# Swap by swap: designing a minibinder for an isomerase

The target is 5-carboxymethyl-2-hydroxymuconate isomerase from Gammaproteobacteria.

Target sequence: MPHCIIEYAKPLEARLNPTELLNAVYEGASLSGLFEGPDIKIRAIAYEAFLTGAEKSAFIHVTARILNGRSLEQKQRLSSTVVKRLADLGLADISITVEIVEMESDSYAKYLT

Starting binder: NHHRSSAYSGVFSEEEEEAILRIFRRLSNRELDRLFPILFRLVNETGSKALWRIFFLLLDVMEERMRAGEYHVHQQQQ

Co-folded model of the target and the binder:
């Protein structure tokens, strides 16, 4: 059950519609083969103040929070498919990073209506 | 969609990319699985644009097989 949190530079909105980020991350998580589509949850937040360290004009950072129990290779596959879909957007002068964070499955609760 | 060309698409000629894809498409699922962690490490350690393009082409082939139902992401822990 992945919760994908997209953090990105606000000026990026002049170059793309933020829904393109949601779609790219959804596609990447789906193509990892680890999740069913209804389980993939994604949200985005823009940052007006940031430093990229490498003097890039913008950034995209994705934190994919997943239940524990996946292998290292499964997590590498997830980060790779997500970074690939984001890279496929063709944005220049940008830092794109993806990290995988495990959530404790024994304390996770989900209630759907 | 070729209209949204990757930032890495200019690293190799079209013929070079087709040659790389032809090679990857001949590999078995097991051979693709063995290459994946190697290329993953190499691209993240080097930042090489050429290696990133090769890695994305590997992912393209793996995705093609998944869509065709010929490949599962089935990892065994060692």
């Amino acid at each position: 059950m992945p919760h994908c949190i997209i953090e990105y530079a606000k000026p990026l909105e002049a170059r793309l519609n933020p829904t393109e980020l949601l779609n790219a991350v959804y596609e990447g998580a789906s193509l990892s083969g680890l999740f069913e589509g209804p389980d993939i949850k994604i949200r985005a937040i823009a940052y007006e103040a940031f430093l990229t360290g490498a003097e890039k004009s913008a950034f995209i950072h994705v934190t994919a929070r997943i239940l524990n129990g996946r292998s290292l290779e499964q997590k590498q596959r997830l980060s790779s498919t997500v970074v690939k879909r984001l890279a496929d957007l063709g944005l220049a002068d940008i830092s794109i990073t993806v990290e995988i964070v495990e959530m404790e499955s024994d304390s996770y609760a989900k209630y759907l209506t | 969609n070729h209209h949204r060309s990757s930032a890495y698409s200019g690293v190799f000629s079209e013929e070079e990319e087709e040659a790389i894809l032809r090679i990857f498409r001949r590999l078995s699922n097991r051979e693709l699985d063995r290459l994946f962690p190697i290329l993953f490490r190499l691209v993240n350690e080097t930042g090489s644009k050429a290696l990133w393009r090769i890695f994305f082409l590997l992912l393209d082939v793996m995705e093609e097989r998944m869509r065709a139902g010929e490949y599962h992401v089935h990892q065994q822990q060692q």

All structures and binding effects here are model predictions, not experimental findings.

## Step 1: F56E, D60W, M62D, M66Q

These swaps sit in the binder's third helix. Its Phe56 rests against target Lys84 and Ala87, Asp60 forms a salt bridge with that lysine, and Met62 and Met66 touch target Arg77 and Leu31, respectively.

If we introduce all four, we see far looser predicted binding. No reliable bound arrangement emerges, perhaps because greasy contacts and a charge pair vanish together. The starting design remains the current lead.

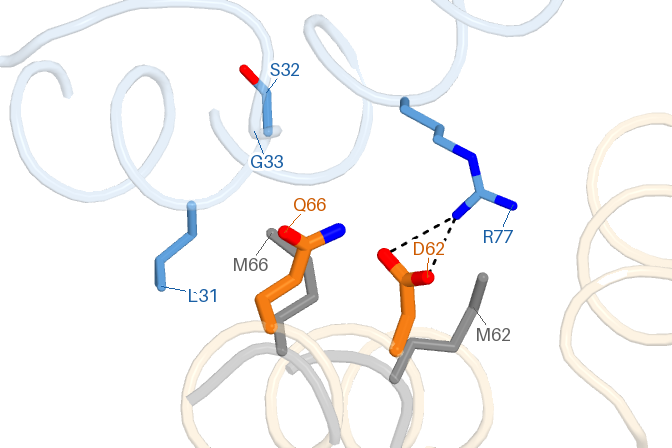
M66Q and M62D near target Leu31, Gly33 and Arg77, with old side chains gray, new ones orange and target residues blue. Here and below, any dashes link polar atoms that lie close in one sampled model; the text follows the consensus of the predictions, so the two can differ.

## Step 2: F56E, R67D, Q75K

Binder Phe56 covers target Lys84 and Ala87. The binder's Arg67 sits near the target's similarly positive Arg85, and its tail residue Gln75 grazes target Gln74.

The predicted consequence for complex formation: a large loss. The model cannot place the binder with confidence. Any relief of charge repulsion seems outweighed, possibly by losing the ring at 56.

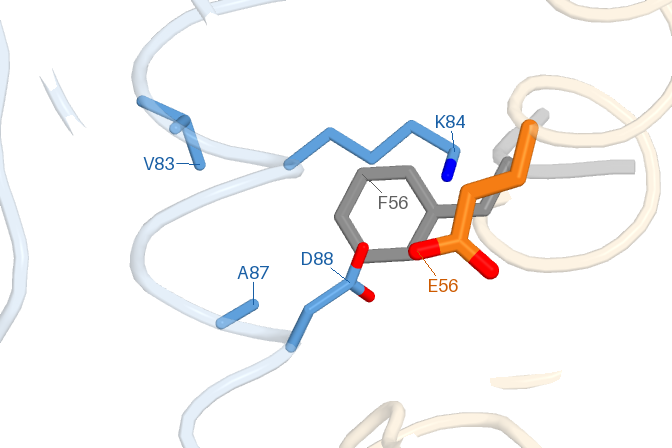
F56E beside target Val83, Lys84, Ala87 and Asp88.

## Step 3: F36H, F55L, Q75E

Phe36, in the binder's second helix, lies across target Gln76, Arg77 and Ser80. Binder Phe55 meets the same serine from the third helix, while Gln75 brushes target Gln74.

Basically, these swaps leave predicted binding about where it was, and they are not kept. His36 preserves the packing on target Gln76 and Arg77 and hydrogen-bonds to Ser80. Binder Leu55 hardly reaches that serine and Glu75 has no stable partner, so small gains and losses may cancel.

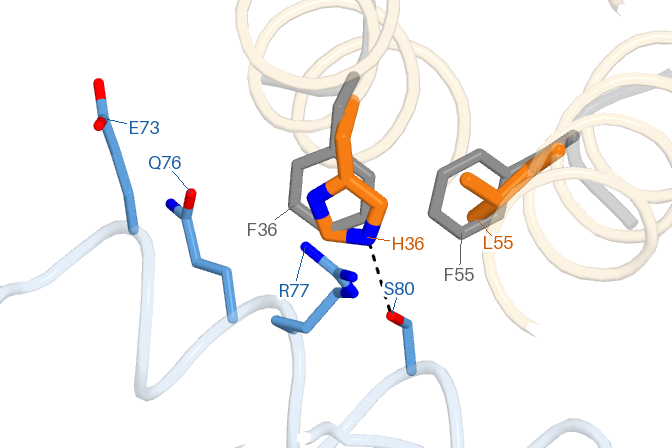
F36H and F55L with target Gln76, Arg77 and Ser80.

## Step 4: F36Y, P37T, R67Y

Binder Phe36, over target Gln76, Arg77 and Ser80, gains a hydroxyl. Its neighbor Pro37 skims target Glu73 and Gln76, and binder Arg67 lies near target Arg85.

If we make these swaps, modelled binding becomes much looser, with no trustworthy pose. Tyrosine may be too long for this spot, though either companion swap could be responsible.

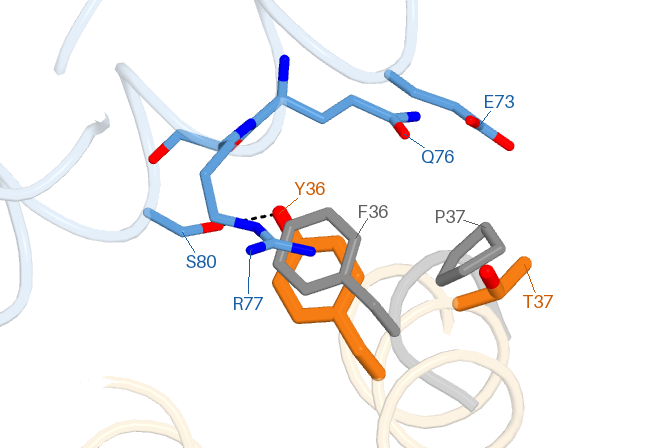
F36Y and P37T beside target Glu73, Gln76, Arg77 and Ser80.

## Step 5: R4M, F40P, Q75L

Arg4, in the binder's opening loop, pairs with target Glu20. Second-helix Phe40 leans on target Gln76, and binder Gln75 just reaches target Gln74.

The computed effect on the complex: a loss. Binder Leu75 finds target Leu34 and Pro40 still touches target Gln76, but Met4 holds nothing steadily. The missing salt bridge may matter, and proline, lacking a backbone NH, may strain the helix.

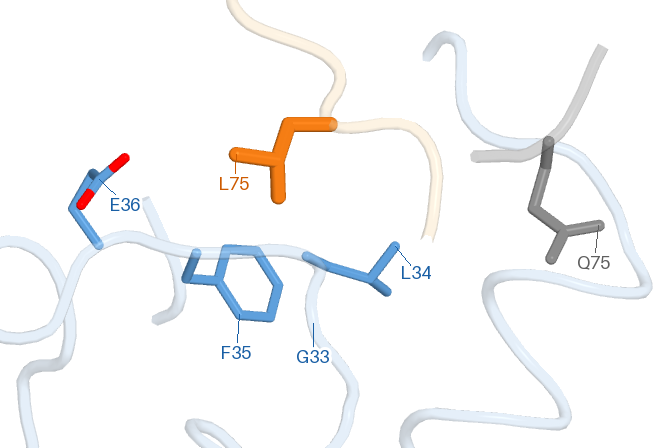
Q75L near target Gly33, Leu34 and Glu36, with the old binder laid onto the new pose.

## Step 6: S6K, F56D, M62E

Binder Ser6 lightly touches target Asp88 from the opening loop. Phe56 sits on target Lys84 and Ala87, and Met62 on target Arg77.

Basically, this trio pushes predicted binding downward. Binder Asp56 and Glu62 form salt bridges with target Lys84 and Arg77, while Lys6 finds no lasting partner. However, Asp56 approaches the target's negative Asp88, and binder Trp52 leaves target Val83. Charge pairs appear to be a poor substitute for packing here.

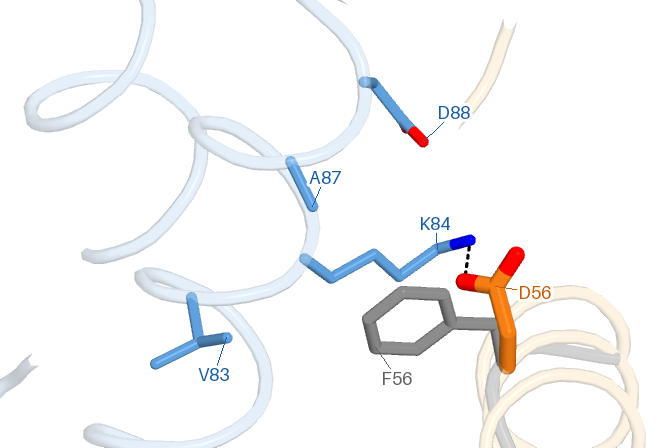
F56D among target Val83, Lys84, Ala87 and Asp88.

## Step 7: F40G, F55Y, D60S, E63F

Binder Phe40 and Phe55 contact target Gln76 and Ser80, respectively. Binder Asp60 pairs with target Lys84, and Glu63 with target Arg85 while also touching target Leu31.

If we introduce this set, we see far weaker predicted binding and no dependable pose. Stripping away a ring and two acids that face positive residues is a plausible cause.

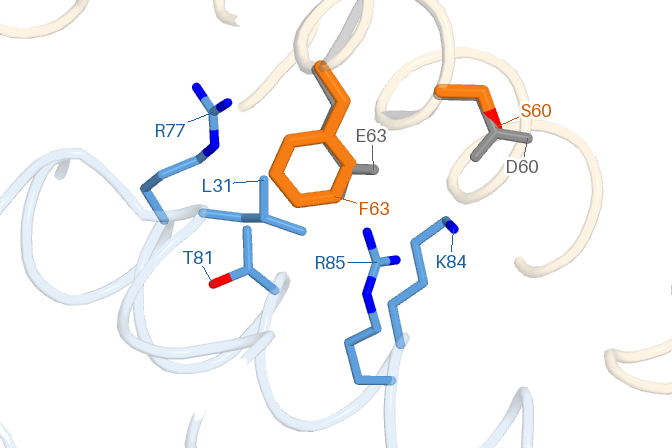
E63F and D60S near target Leu31, Lys84 and Arg85, with the variant laid onto the earlier design's pose.

## Step 8: F56Y, E63F, M66Q

Along the binder's third helix, Phe56 meets target Lys84 and Ala87, Glu63 bridges to target Arg85, and both Glu63 and Met66 touch target Leu31.

The expected result for complex formation: a heavy loss. The model again settles on no convincing arrangement. As in step 7, a phenylalanine at 63 cannot balance the target's positive charge, which may contribute.

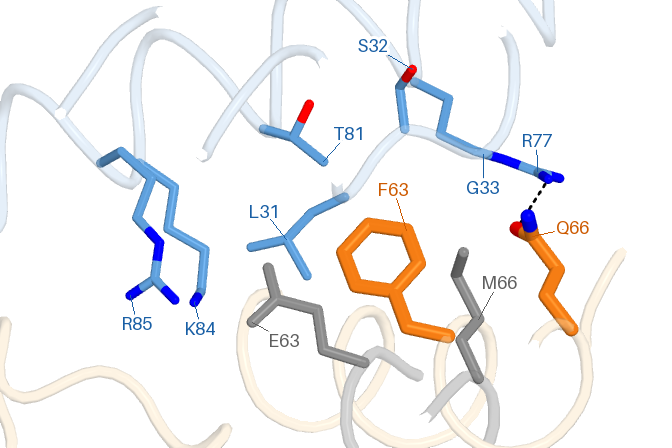
E63F and M66Q with target Leu31, Gly33, Lys84 and Arg85.

## Step 9: F56Y, E63D, M66E, Y71S

The same three binder positions, facing target Leu31, Lys84, Arg85 and Ala87, change alongside the tail's Tyr71, which grazes target Arg77.

Basically, these swaps move modelled binding downward. The binder shifts: Asp63 pairs with target Arg77 and Lys84, and Glu66 lies on target Leu31 and Gly33. Tyr56 keeps target Lys84 but not Ala87, and binder Trp52 loses target Val83. The new position seems to sacrifice hydrophobic contact.

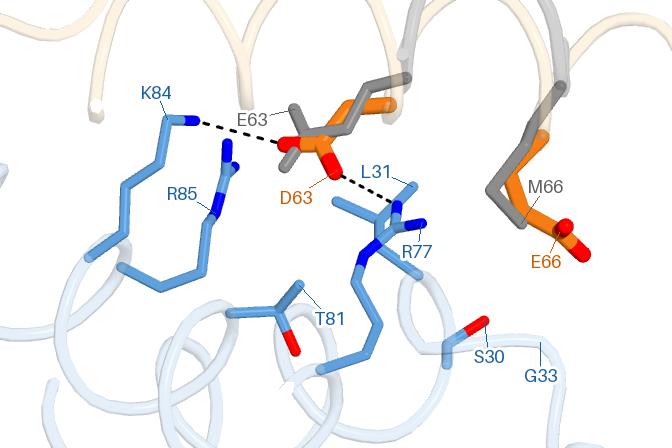
E63D and M66E near target Leu31, Gly33, Arg77, Lys84 and Arg85.

## Step 10: F36A, F40H, Y71A

Binder Phe36 spans target Gln76, Arg77 and Ser80. Binder Phe40 shares the glutamine, and Tyr71 brushes the arginine.

If we replace all three, predicted binding loosens drastically, leaving no credible pose. Two alanines and a smaller, more polar ring probably cover too little of the target helix.

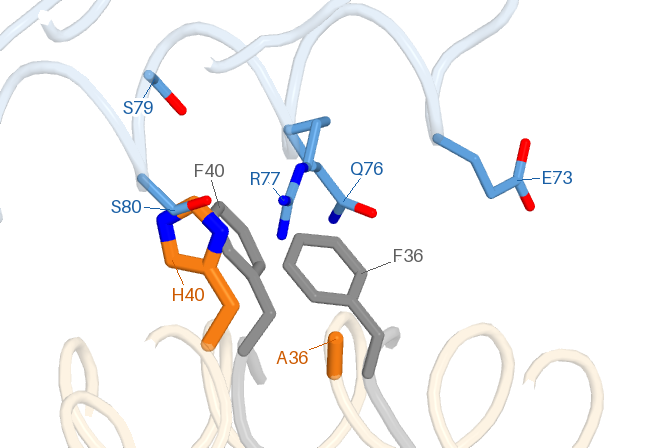
F40H and F36A facing target Gln76, Arg77 and Ser80.

## Step 11: P37L, F56Q, V73S

Binder Phe56 presses on target Lys84 and Ala87. The other contacts are faint: Pro37 with target Glu73 and Gln76, and the binder tail's Val73 with target Gly33 and Arg77.

The predicted consequence for the complex: a large loss. There is no reliable pose to inspect, but every set replacing Phe56 has fared worse, suggesting that this patch prefers a nonpolar ring.

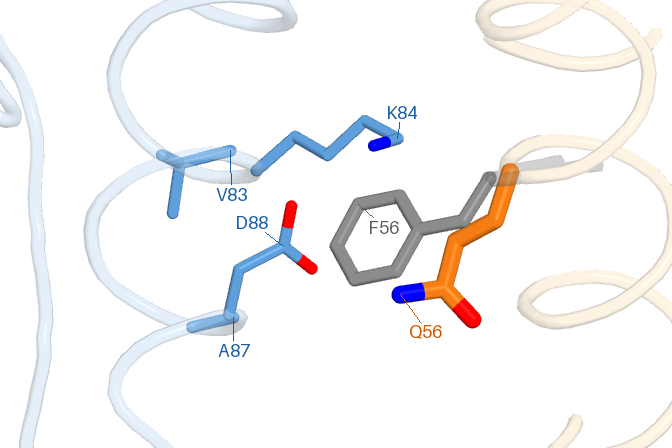
F56Q next to target Val83, Lys84, Ala87 and Asp88.

## Step 12: A7L, F55M, L59V

Binder Ala7 skims target Ala87. In the third helix, Phe55 touches target Ser80, and Leu59 fits against target Ser80 and Lys84.

Basically, this set lowers predicted binding. Binder Val59 contacts target Thr81 and Lys84, while Met55 scarcely reaches target Ser80 and Leu7 only grazes target Leu91. Thinner packing around the serine may explain the drop. The starting design is still the current lead.

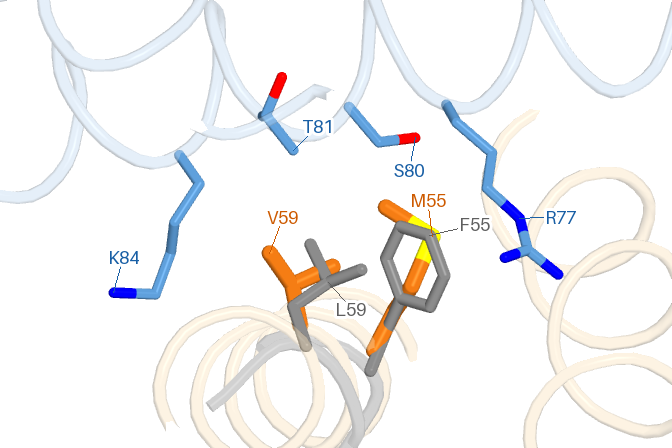
L59V and F55M beside target Ser80, Thr81 and Lys84.

## Step 13: H2L, F36H, M66V

Binder His2 has no regular partner, Phe36 lies on target Gln76, Arg77 and Ser80, and Met66 touches target Leu31.

If we introduce these swaps, we see tighter predicted binding, and this becomes the current lead. His36 again hydrogen-bonds to target Ser80, Val66 covers target Leu31 and Gly33, and Leu2 stays free. Binder Ser5 and Ser6 gain hydrogen bonds to target Asp88, although Glu63 loses its bridge to target Arg85. Since F36H also appears in the neutral step 3, the gain may depend on its company.

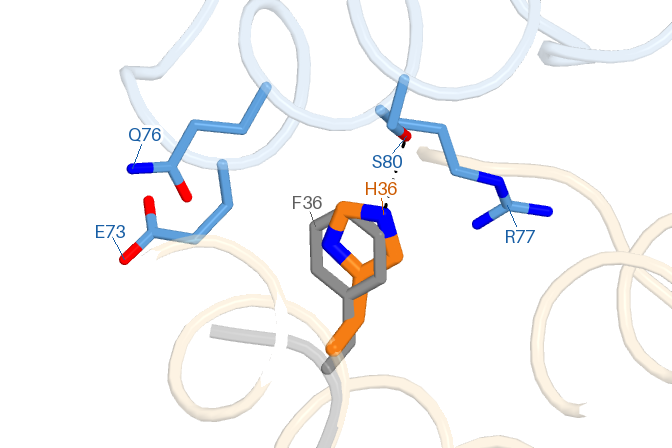
F36H with target Glu73, Gln76, Arg77 and Ser80.

## Step 14: H3P, H72D, V73P, H74R

In the current lead, His3 and His72 make no lasting contact. Its Val73 rests on target Leu34 and Gln74, which its His74 only brushes.

The computed consequence for complex formation: a gain, so all four swaps carry forward. Binder Pro73 nestles against target Gly33, Leu34 and Arg77, with a backbone hydrogen bond to target Gln74. Binder Arg74 touches target Leu34 and pairs with target Glu36. Asp72 grazes target Gly33, and Pro3 stays unengaged. A stiffer, better seated tail is one possible reason.

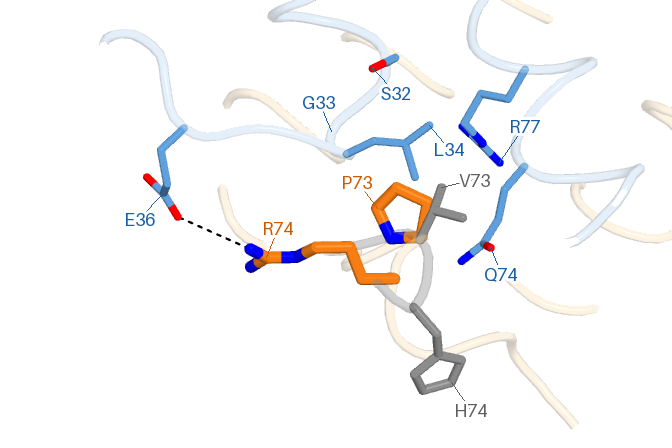
V73P and H74R near target Gly33, Leu34, Glu36, Gln74 and Arg77.

## Step 15: L2V, F55L, R74N

Binder Leu2 now touches target Leu31, Phe55 meets target Ser80, and Arg74 engages target Leu34 and Glu36.

Basically, these swaps push predicted binding upward, and they join the current lead. Yet none of the new residues holds a steady contact, and binder Pro73 loses some packing. Binder Tyr71 does pick up target Gly33, but the contacts do not explain the improvement.

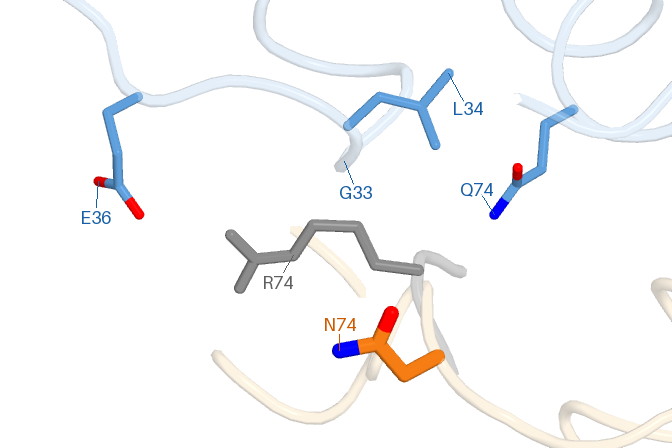
R74N beside target Gly33, Leu34, Glu36 and Gln74.

## Step 16: D33F, F40W, L59Y

In the binder's second helix, Asp33 pairs with target Arg77, and Phe40 covers target Gln76 and Ser80. Binder Leu59 sits against target Ser80 and Lys84.

If we enlarge all three, we see far looser predicted binding, and the current lead stands. The model finds no secure placement. The bigger rings may crowd the interface just as a salt bridge disappears.

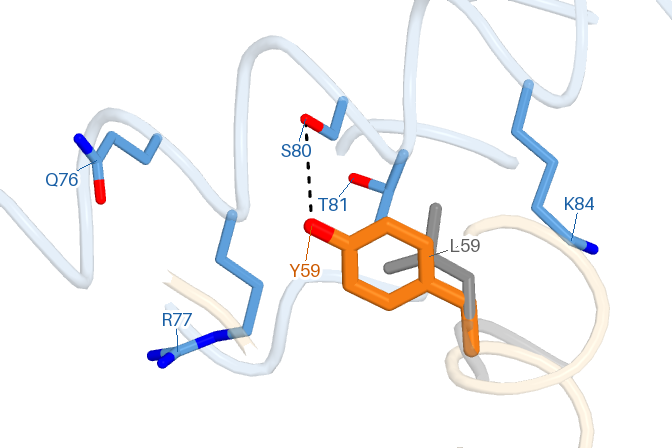
L59Y among target Arg77, Ser80, Thr81 and Lys84.

## What this target wants

The best design comes from step 15 and combines the swaps of steps 13 to 15. It is predicted to bind far better than the start, with a confidently modelled interface.

Final binder: NVPRSSAYSGVFSEEEEEAILRIFRRLSNRELDRLHPILFRLVNETGSKALWRILFLLLDVMEERVRAGEYDPNQQQQ

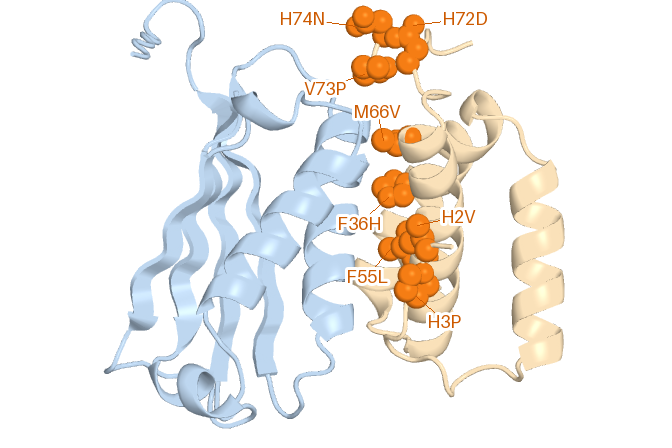
The final complex, with the target pale blue, the binder pale orange and side chains that differ from the start as orange spheres.

Because swaps always come in groups, preferences at single positions are inferences. The predictions favor nonpolar packing along the target helix from Gln76 to Ala87, supplied by binder Phe40, Trp52, Phe56, Leu59 and Met62. At binder position 36, histidine suits the site by both packing and hydrogen-bonding to target Ser80. A compact valine at 66 fits target Leu31 and Gly33, while position 55 needs no ring.

Around this core, the predictions favor acids at binder positions 33, 60 and 63, facing target Arg77, Lys84 and Arg85. At the edges, binder Ser5 and Ser6 offer hydrogen bonds to target Asp88, and Pro73 rests on target Leu34.

They disfavor sets that put polar or charged groups at binder position 56, acids at 62 or aromatic rings in place of the three acids, as well as sets that shrink or enlarge Phe40 or Leu59. Above all, they favor keeping the hydrophobic core over trading it for new salt bridges.